The target is a DUF2493 domain-containing protein.

Target sequence: MTDSTKAGLRVLVCGGRDYATKDRRQMLDVAFRLGALSDERGPLTIIEGGASGADAAAYFWATIWGVDVETFPADWAQDGRAAGPMRNARMLREARPDLVLAFPGGRGTADMVRRARAAGVPVEVGGEHVG

Starting nanobody, numbered sequentially along the chain: EVQLVESGGGVVQPGRSLRLSCAASGFTISDYSMHWVRQAPGKGLEWIGNINKSGRIRYNPSLKSLVTISRDDSTNTLYLQMNSLRAEDTAIYYCARSGTGPIFTTYWGKGTLVTVSS

Here is the predicted structure of the unmutated complex.
Amino acid sequence: MTDSTKAGLRVLVCGGRDYATKDRRQMLDVAFRLGALSDERGPLTIIEGGASGADAAAYFWATIWGVDVETFPADWAQDGRAAGPMRNARMLREARPDLVLAFPGGRGTADMVRRARAAGVPVEVGGEHVG
Amino acid sequence: EVQLVESGGGVVQPGRSLRLSCAASGFTISDYSMHWVRQAPGKGLEWIGNINKSGRIRYNPSLKSLVTISRDDSTNTLYLQMNSLRAEDTAIYYCARSGTGPIFTTYWGKGTLVTVSS
């Protein structure tokens, strides 16, 4: 067996910058899915883009549970308005996720999902809470 | 249609016990991770614990000695037993179902109020 599988399933989390910022149920939506995924697939490594919202919720979850996280912030100073899409491309190329979890979001999230699917990386899509 | 309906809340004296129920419809609760969460007045949401598909139960460490989660698959009902209640346990208690698979959605109940009053 290779030691790389013990580093865990590499899960990229993306979603809206406003996701989990006002509705605290959305923060738990992220935690619930990551917890369930860990139960189903074993140890995780979290990949996220350093943005507010879904990214921050995943980072926070990883910190609470002692899960490794790799953060890929956008370089707004260098890349301007292209920084988000360029960071998304960099995450796929450099972080090499095994799975993308996409929470509700806007154009940046749609870009991430499109890139992941084009690269053959499985994507799971979350909805808003209902109730 | 997926629904979660909490019940069993009310006014209780400190030191008493209370069991909350979450009746689920539109899905089989043993197919999902089911959670209890509470929100005290003026505070944020606090995760209490869950029972996953395999039946493994986990608790918020700060609450572990005070609560017990169980599930009755024959009645499709999730339970929260709370013991030695204190004023700080006053809160709205919610149940929630996490999603699984390629498309996932979390469903929440409307909550049931527990007031611990001397």
């Amino acid at each position: 067996m290779t030691d790389s599988t013990k580093a865990g399933l590499r899960v990229l989390v993306c979603g809206g910058r406003d996701y989990a910022t006002k509705d605290r149920r959305q923060m738990l939506d992220v935690a619930f899915r990551l917890g369930a995924l860990s139960d189903e697939r074993g140890p995780l490594t979290i990949i996220e883009g350093g943005a507010s919202g879904a990214d921050a919720a995943a980072y926070f979850w990883a910190t609470i549970w002692g899960v490794d996280v790799e953060t890929f912030p956008a370089d707004w100073a260098q890349d301007g308005r292209a920084a988000g899409p360029m960071r998304n491309a960099r995450m796929l190329r450099e972080a090499r996720p095994d799975l993308v979890l996409a929470f509700p979001g806007g154009r940046g999230t749609a870009d991430m999902v499109r890139r992941a699917r084009a690269a053959g990386v499985p994507v799971e899509v979350g909805g808003e809470h209902v109730g | 249609e997926v629904q979660l309906v909490e019940s069993g809340g009310g006014v209780v004296q400190p030191g008493r016990s209370l069991r909350l129920s979450c009746a689920a419809s539109g899905f089989t609760i043993s197919d999902y991770s089911m959670h209890w969460v509470r929100q005290a007045p003026g505070k944020g949401l606090e995760w209490i614990g869950n029972i996953n598909k395999s039946g493994r139960i986990r608790y918020n460490p700060s609450l572990k000695s005070l609560v017990t989660i169980s599930r009755d698959d024959s009645t499709n009902t999730l339970y929260l037993q709370m013991n030695s209640l204190r004023a700080e346990d006053t809160a709205i208690y919610y149940c929630a179902r996490s999603g699984t698979g390629p498309i996932f959605t979390t469903y929440w109940g409307k909550g049931t109020l527990v007031t611990v009053s001397s």

All structures and binding effects here are computed rather than measured.

Relative to the starting design, is the T106I variant a tighter or a looser binder? Far looser, by prediction. In the binder's CDR3, T106 hydrogen-bonds to target D29, rests against F32 and pairs backbones with V130. Isoleucine yields no reliable pose, perhaps because it lacks a hydroxyl for D29.

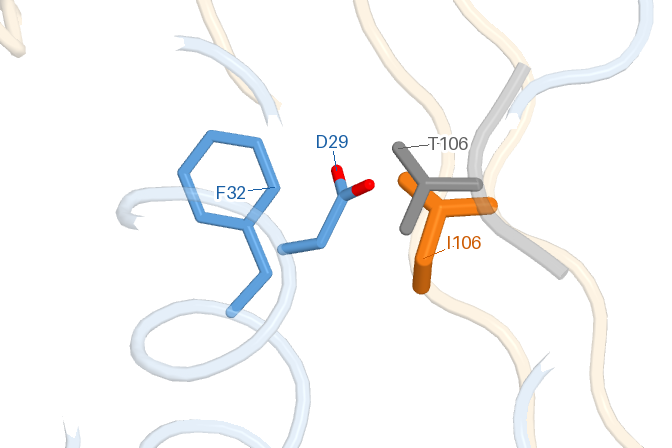
T106I beside target D29 and F32, with the old side chain gray, the new one orange and target residues blue. In every panel, a dashed line is a polar contact in that particular model; only those that persist from model to model count as bonds in the text.

Is T105L a swap I'd regret ordering? Probably; predicted binding gets much worse. T105 in CDR3 only grazes target G127, E128 and V130, yet the leucine variant cannot be placed with confidence. Such light contacts don't explain the loss.

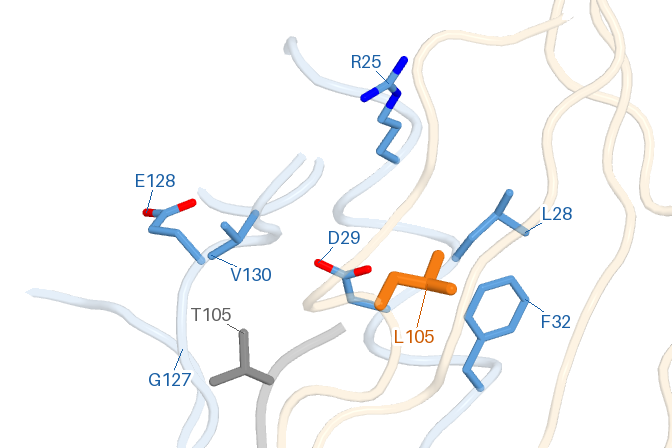
T105L laid onto the earlier pose, near target G127, E128 and V130.

Could you tell me whether P102Y/F104D binds more tightly or more loosely than the start? More loosely, the prediction says. Both CDR3 residues form backbone hydrogen bonds with target V125, and binder F104 also nestles among target R33, F103 and E124 through G126. The variant's pose is uncertain. Putting a charge where a ring was packed is plausibly costly, though the proline swap may contribute.

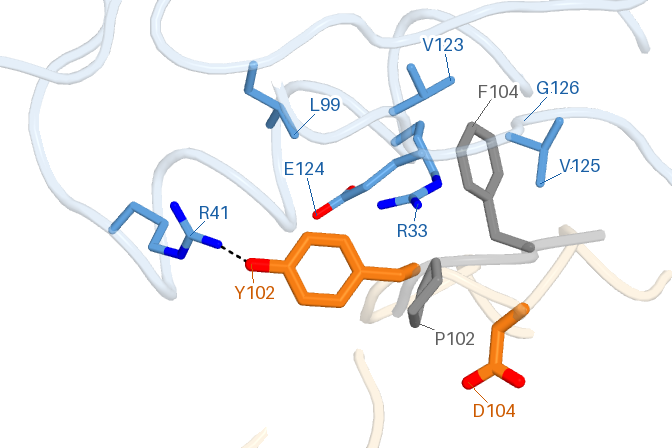
P102Y/F104D with target R33 and V123 through G126.

What is the net effect of G99Y/T106F on binding? A large predicted loss. G99 in CDR3 just brushes target R33, while binder T106 bonds to target D29. No dependable pose emerges, so crowding by the new rings and loss of the threonine hydroxyl are only possible causes.

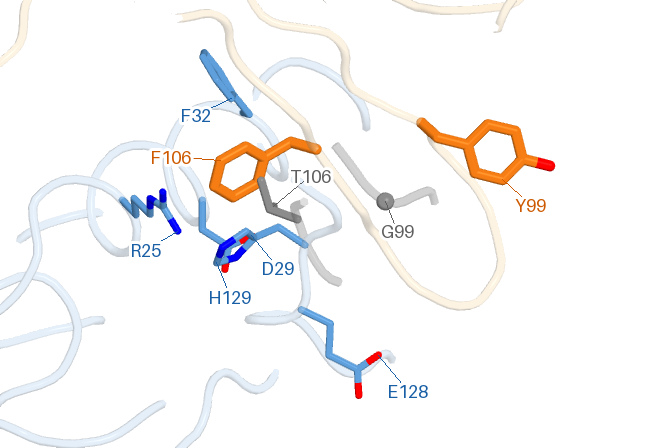
G99Y/T106F with target R25, D29 and F32.

Compared with the start, is N52Y/T105E tighter or looser? Tighter, as modelled, and it becomes the current lead. In CDR2, N52's hydrogen bond to target D39 gives way to a tyrosine lying across helix residues G35, A36 and D39, while binder S54 takes up bonding to D39. Small glycine and alanine residues plausibly leave room for a ring. In CDR3, E105 now touches and hydrogen-bonds to target H129. Binder L45 and T106 also gain backbone hydrogen bonds with target R24 and G127, respectively. Either swap could account for the gain.

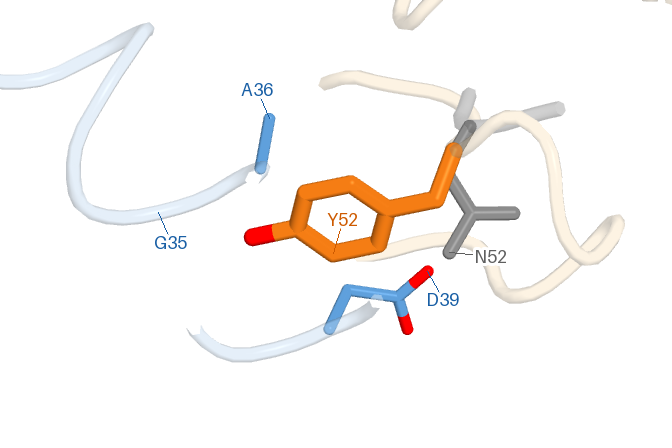
N52Y with target G35, A36 and D39.

Would I regret ordering Y107I? No, it improves predicted binding and joins the current lead. Y107 in CDR3 leans on target H129, whereas isoleucine makes no lasting contact, and binder T106 loses backbone bonds to target G127 and H129. The contacts leave this gain unexplained.

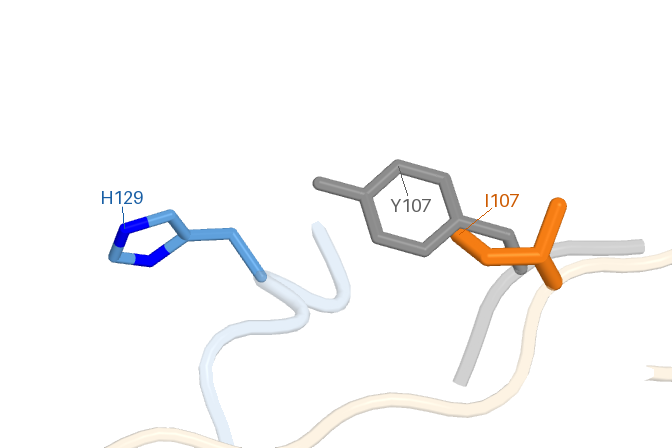
Y107I with target H129.

Can you say whether K53Y/R58M binds more tightly or more loosely than the current lead? More loosely, by prediction. In CDR2, K53 skims target D39 and E40, and its replacement packs against E40; methionine keeps R58's contact with target W65. Binder T100, however, loses its packing against target R33 and E40, which may outweigh the new contact.

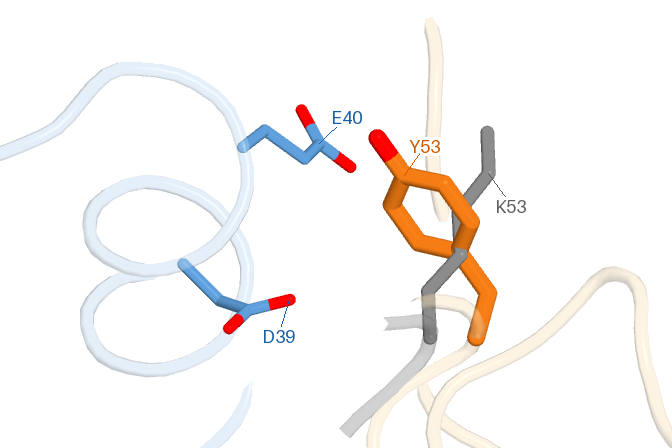
K53Y with target D39 and E40.

What does G99Y/F104R do to binding overall? It brings a large computed loss. These CDR3 swaps add bulk near target R33 and replace the ring packed against target R33 and F103 with a positive charge. Repulsion or crowding could be responsible, but there is no trustworthy pose to check, and neither swap is tested alone.

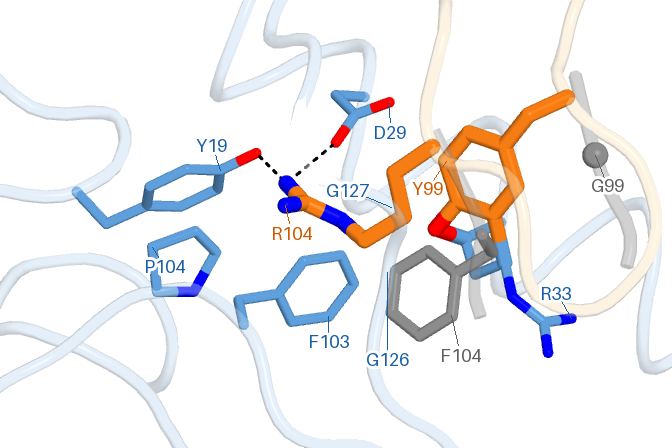
G99Y/F104R with target R33, F103 and G126.

Relative to the current lead, is S98W tighter or looser? Far looser, as modelled. S98 in CDR3 sits against target F32, and tryptophan reaches D29 and R33 as well, hydrogen-bonding to D29. Binder V37 gains contact with target F32, and binder K53 a salt bridge to target E40. Yet binder T106 loses its contact with F32, and binder S54 its backbone bond to target D39. The large ring may unsettle its neighbors, so added contacts need not mean a better fit.

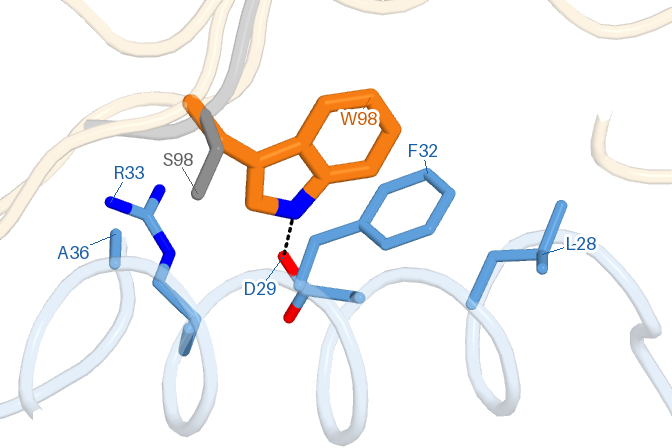
S98W with target D29, F32 and R33.

Is Y52D/G101L an order I'd regret? Probably; expected binding falls sharply. Binder Y52 covers target G35, A36 and D39, while G101 in CDR3 lightly meets target R33 and E124. The variant has no convincing pose. Aspartate may repel D39, and leucine may not fit where the loop uses glycine.

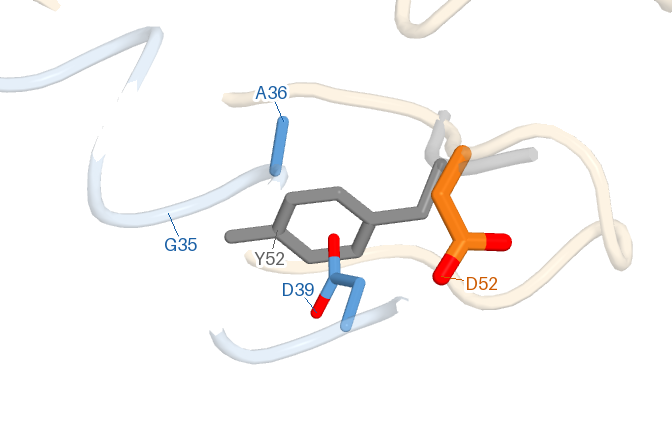
Y52D with target G35, A36 and D39.

Would you tell me whether R58L/T100W binds more tightly or more loosely than the current lead? Much more loosely, by prediction. Leucine preserves the CDR2 contact with target W65. In CDR3, tryptophan still meets target R33 and E40 but trades A36 for L37. Backbone bonds from binder S54 to target D39 and binder F104 to target G127 disappear, suggesting that both loops are disturbed.

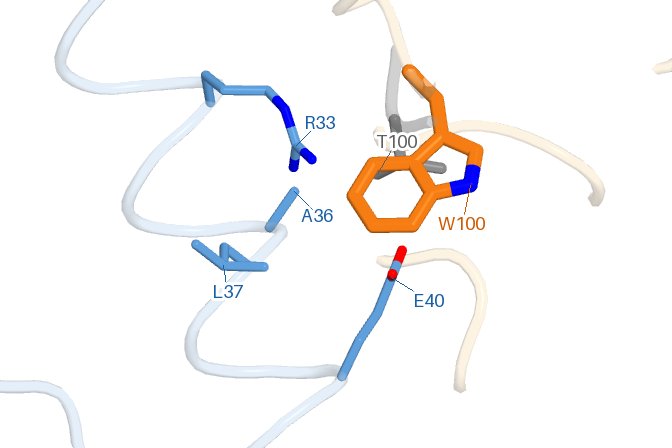
T100W with target R33, A36, L37 and E40.

What is the net effect of K53L/G101I? A steep predicted loss. Binder K53 only skirts target D39 and E40, as binder G101 does target R33 and E124, and the variant cannot be reliably positioned. CDR3 may need glycine's flexibility here, though both trials replacing it include another swap.

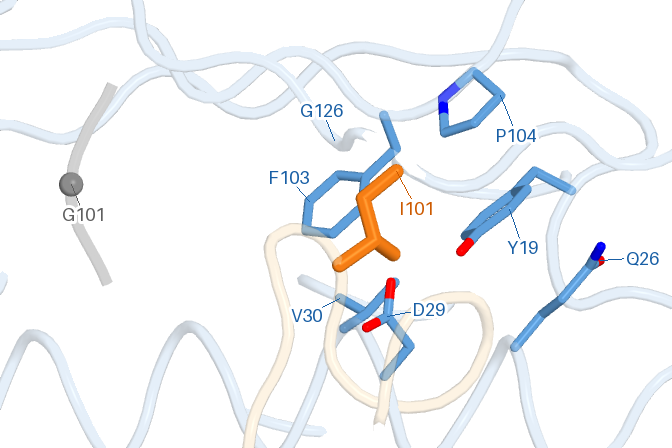
G101I laid onto the earlier pose, near target D29, F103 and G126.

Against the current lead, is E105R/I107Y tighter or looser? Tighter, as computed, and both CDR3 swaps carry forward. E105 by now scarcely reaches target D29 and G127, whereas arginine lies against G127 and hydrogen-bonds to the E128 backbone. A positive charge may suit these acidic surroundings. The restored Y107 meets target V130, binder T106 and W108 gain backbone bonds to V130, and W108 also touches target H129. Binder T100 loses its packing on target R33 and E40. The credit belongs to the pair.

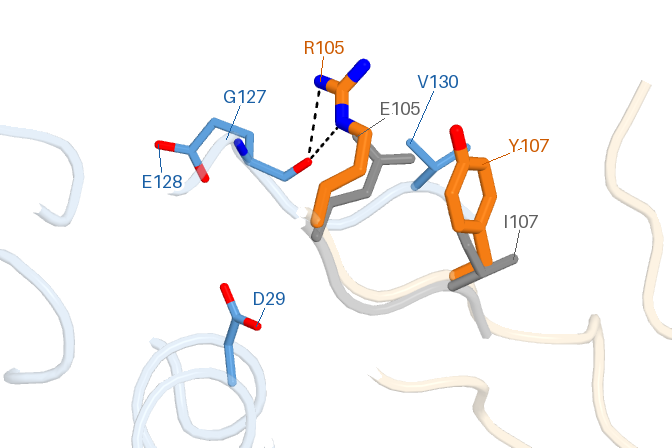
E105R/I107Y with target D29, G127, E128 and V130.

Would I be sorry to have ordered Y52I/K53R? Probably; modelled binding is far worse. In CDR2, isoleucine keeps Y52's contact with target D39 but gives up G35 and A36, and R53 loses lysine's light touch on the target. Binder S54 also loses a hydrogen bond to D39. A new salt bridge from binder R58 to D39 and packing of binder W108 on target F32 apparently cannot compensate.

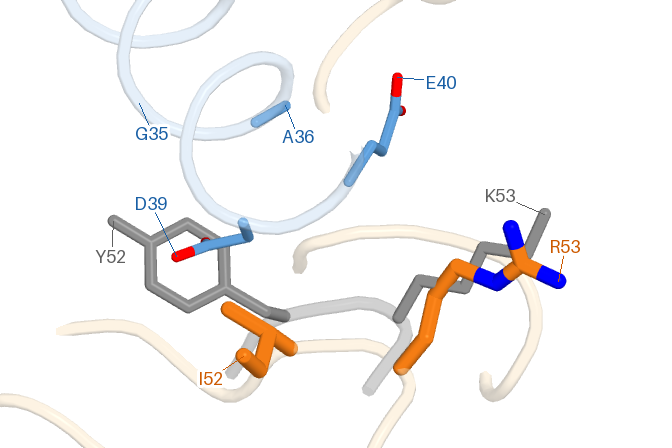
Y52I/K53R with target G35, A36, D39 and E40.

Could you say whether S33R binds more tightly or more loosely than the current lead? Far more loosely, by prediction. The binder's S33, in CDR1, only grazes target A36. Arginine may be too long for that space, though the uncertain pose leaves this a guess.

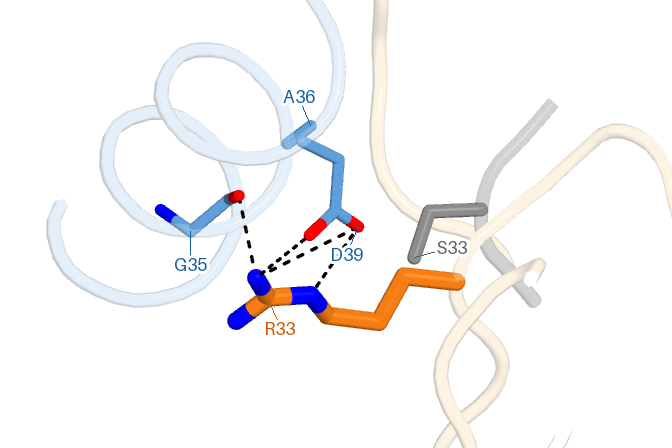
Binder S33R with target G35, A36 and D39.

The best design comes from the E105R/I107Y trial. It differs from the start by N52Y/T105R and is predicted to bind far better.

Final sequence: EVQLVESGGGVVQPGRSLRLSCAASGFTISDYSMHWVRQAPGKGLEWIGNIYKSGRIRYNPSLKSLVTISRDDSTNTLYLQMNSLRAEDTAIYYCARSGTGPIFRTYWGKGTLVTVSS

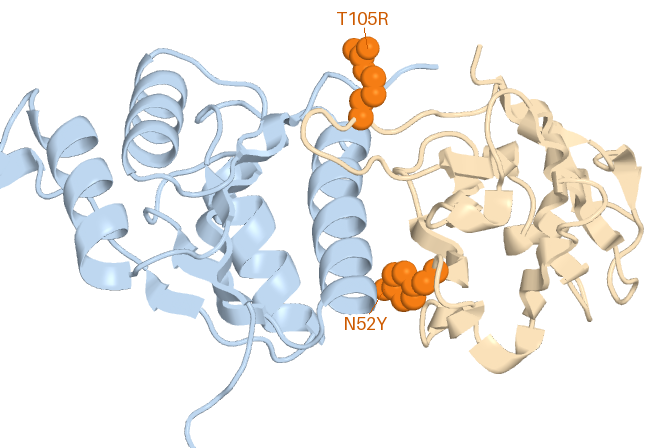
The final complex, with the target pale blue, the binder pale orange and the N52Y/T105R side chains as orange spheres.

The predictions favor a binder that pairs backbones with the target's V125 to V130 stretch through binder P102, F104, T106 and W108. They favor keeping an aromatic ring at 104 and a small hydroxyl side chain at 106 for target D29. Position 105 appears to prefer polar residues, with arginine alongside Y107 faring best.

On the target's helical face, binder H35, V37, L45, W47, S98 and W108 cover the patch around L28 and F32. A ring at binder 52 appears to suit target G35 and A36, while binder S54 and R56 offer target D39 hydrogen bonding and a positive charge.

The predictions argue against bulk at binder S33 and S98, leucine at 105 and isoleucine at 106. Less certainly, because those swaps come in pairs, they also disfavor enlarging binder G99, T100 or G101, replacing K53, or putting a charge at 104.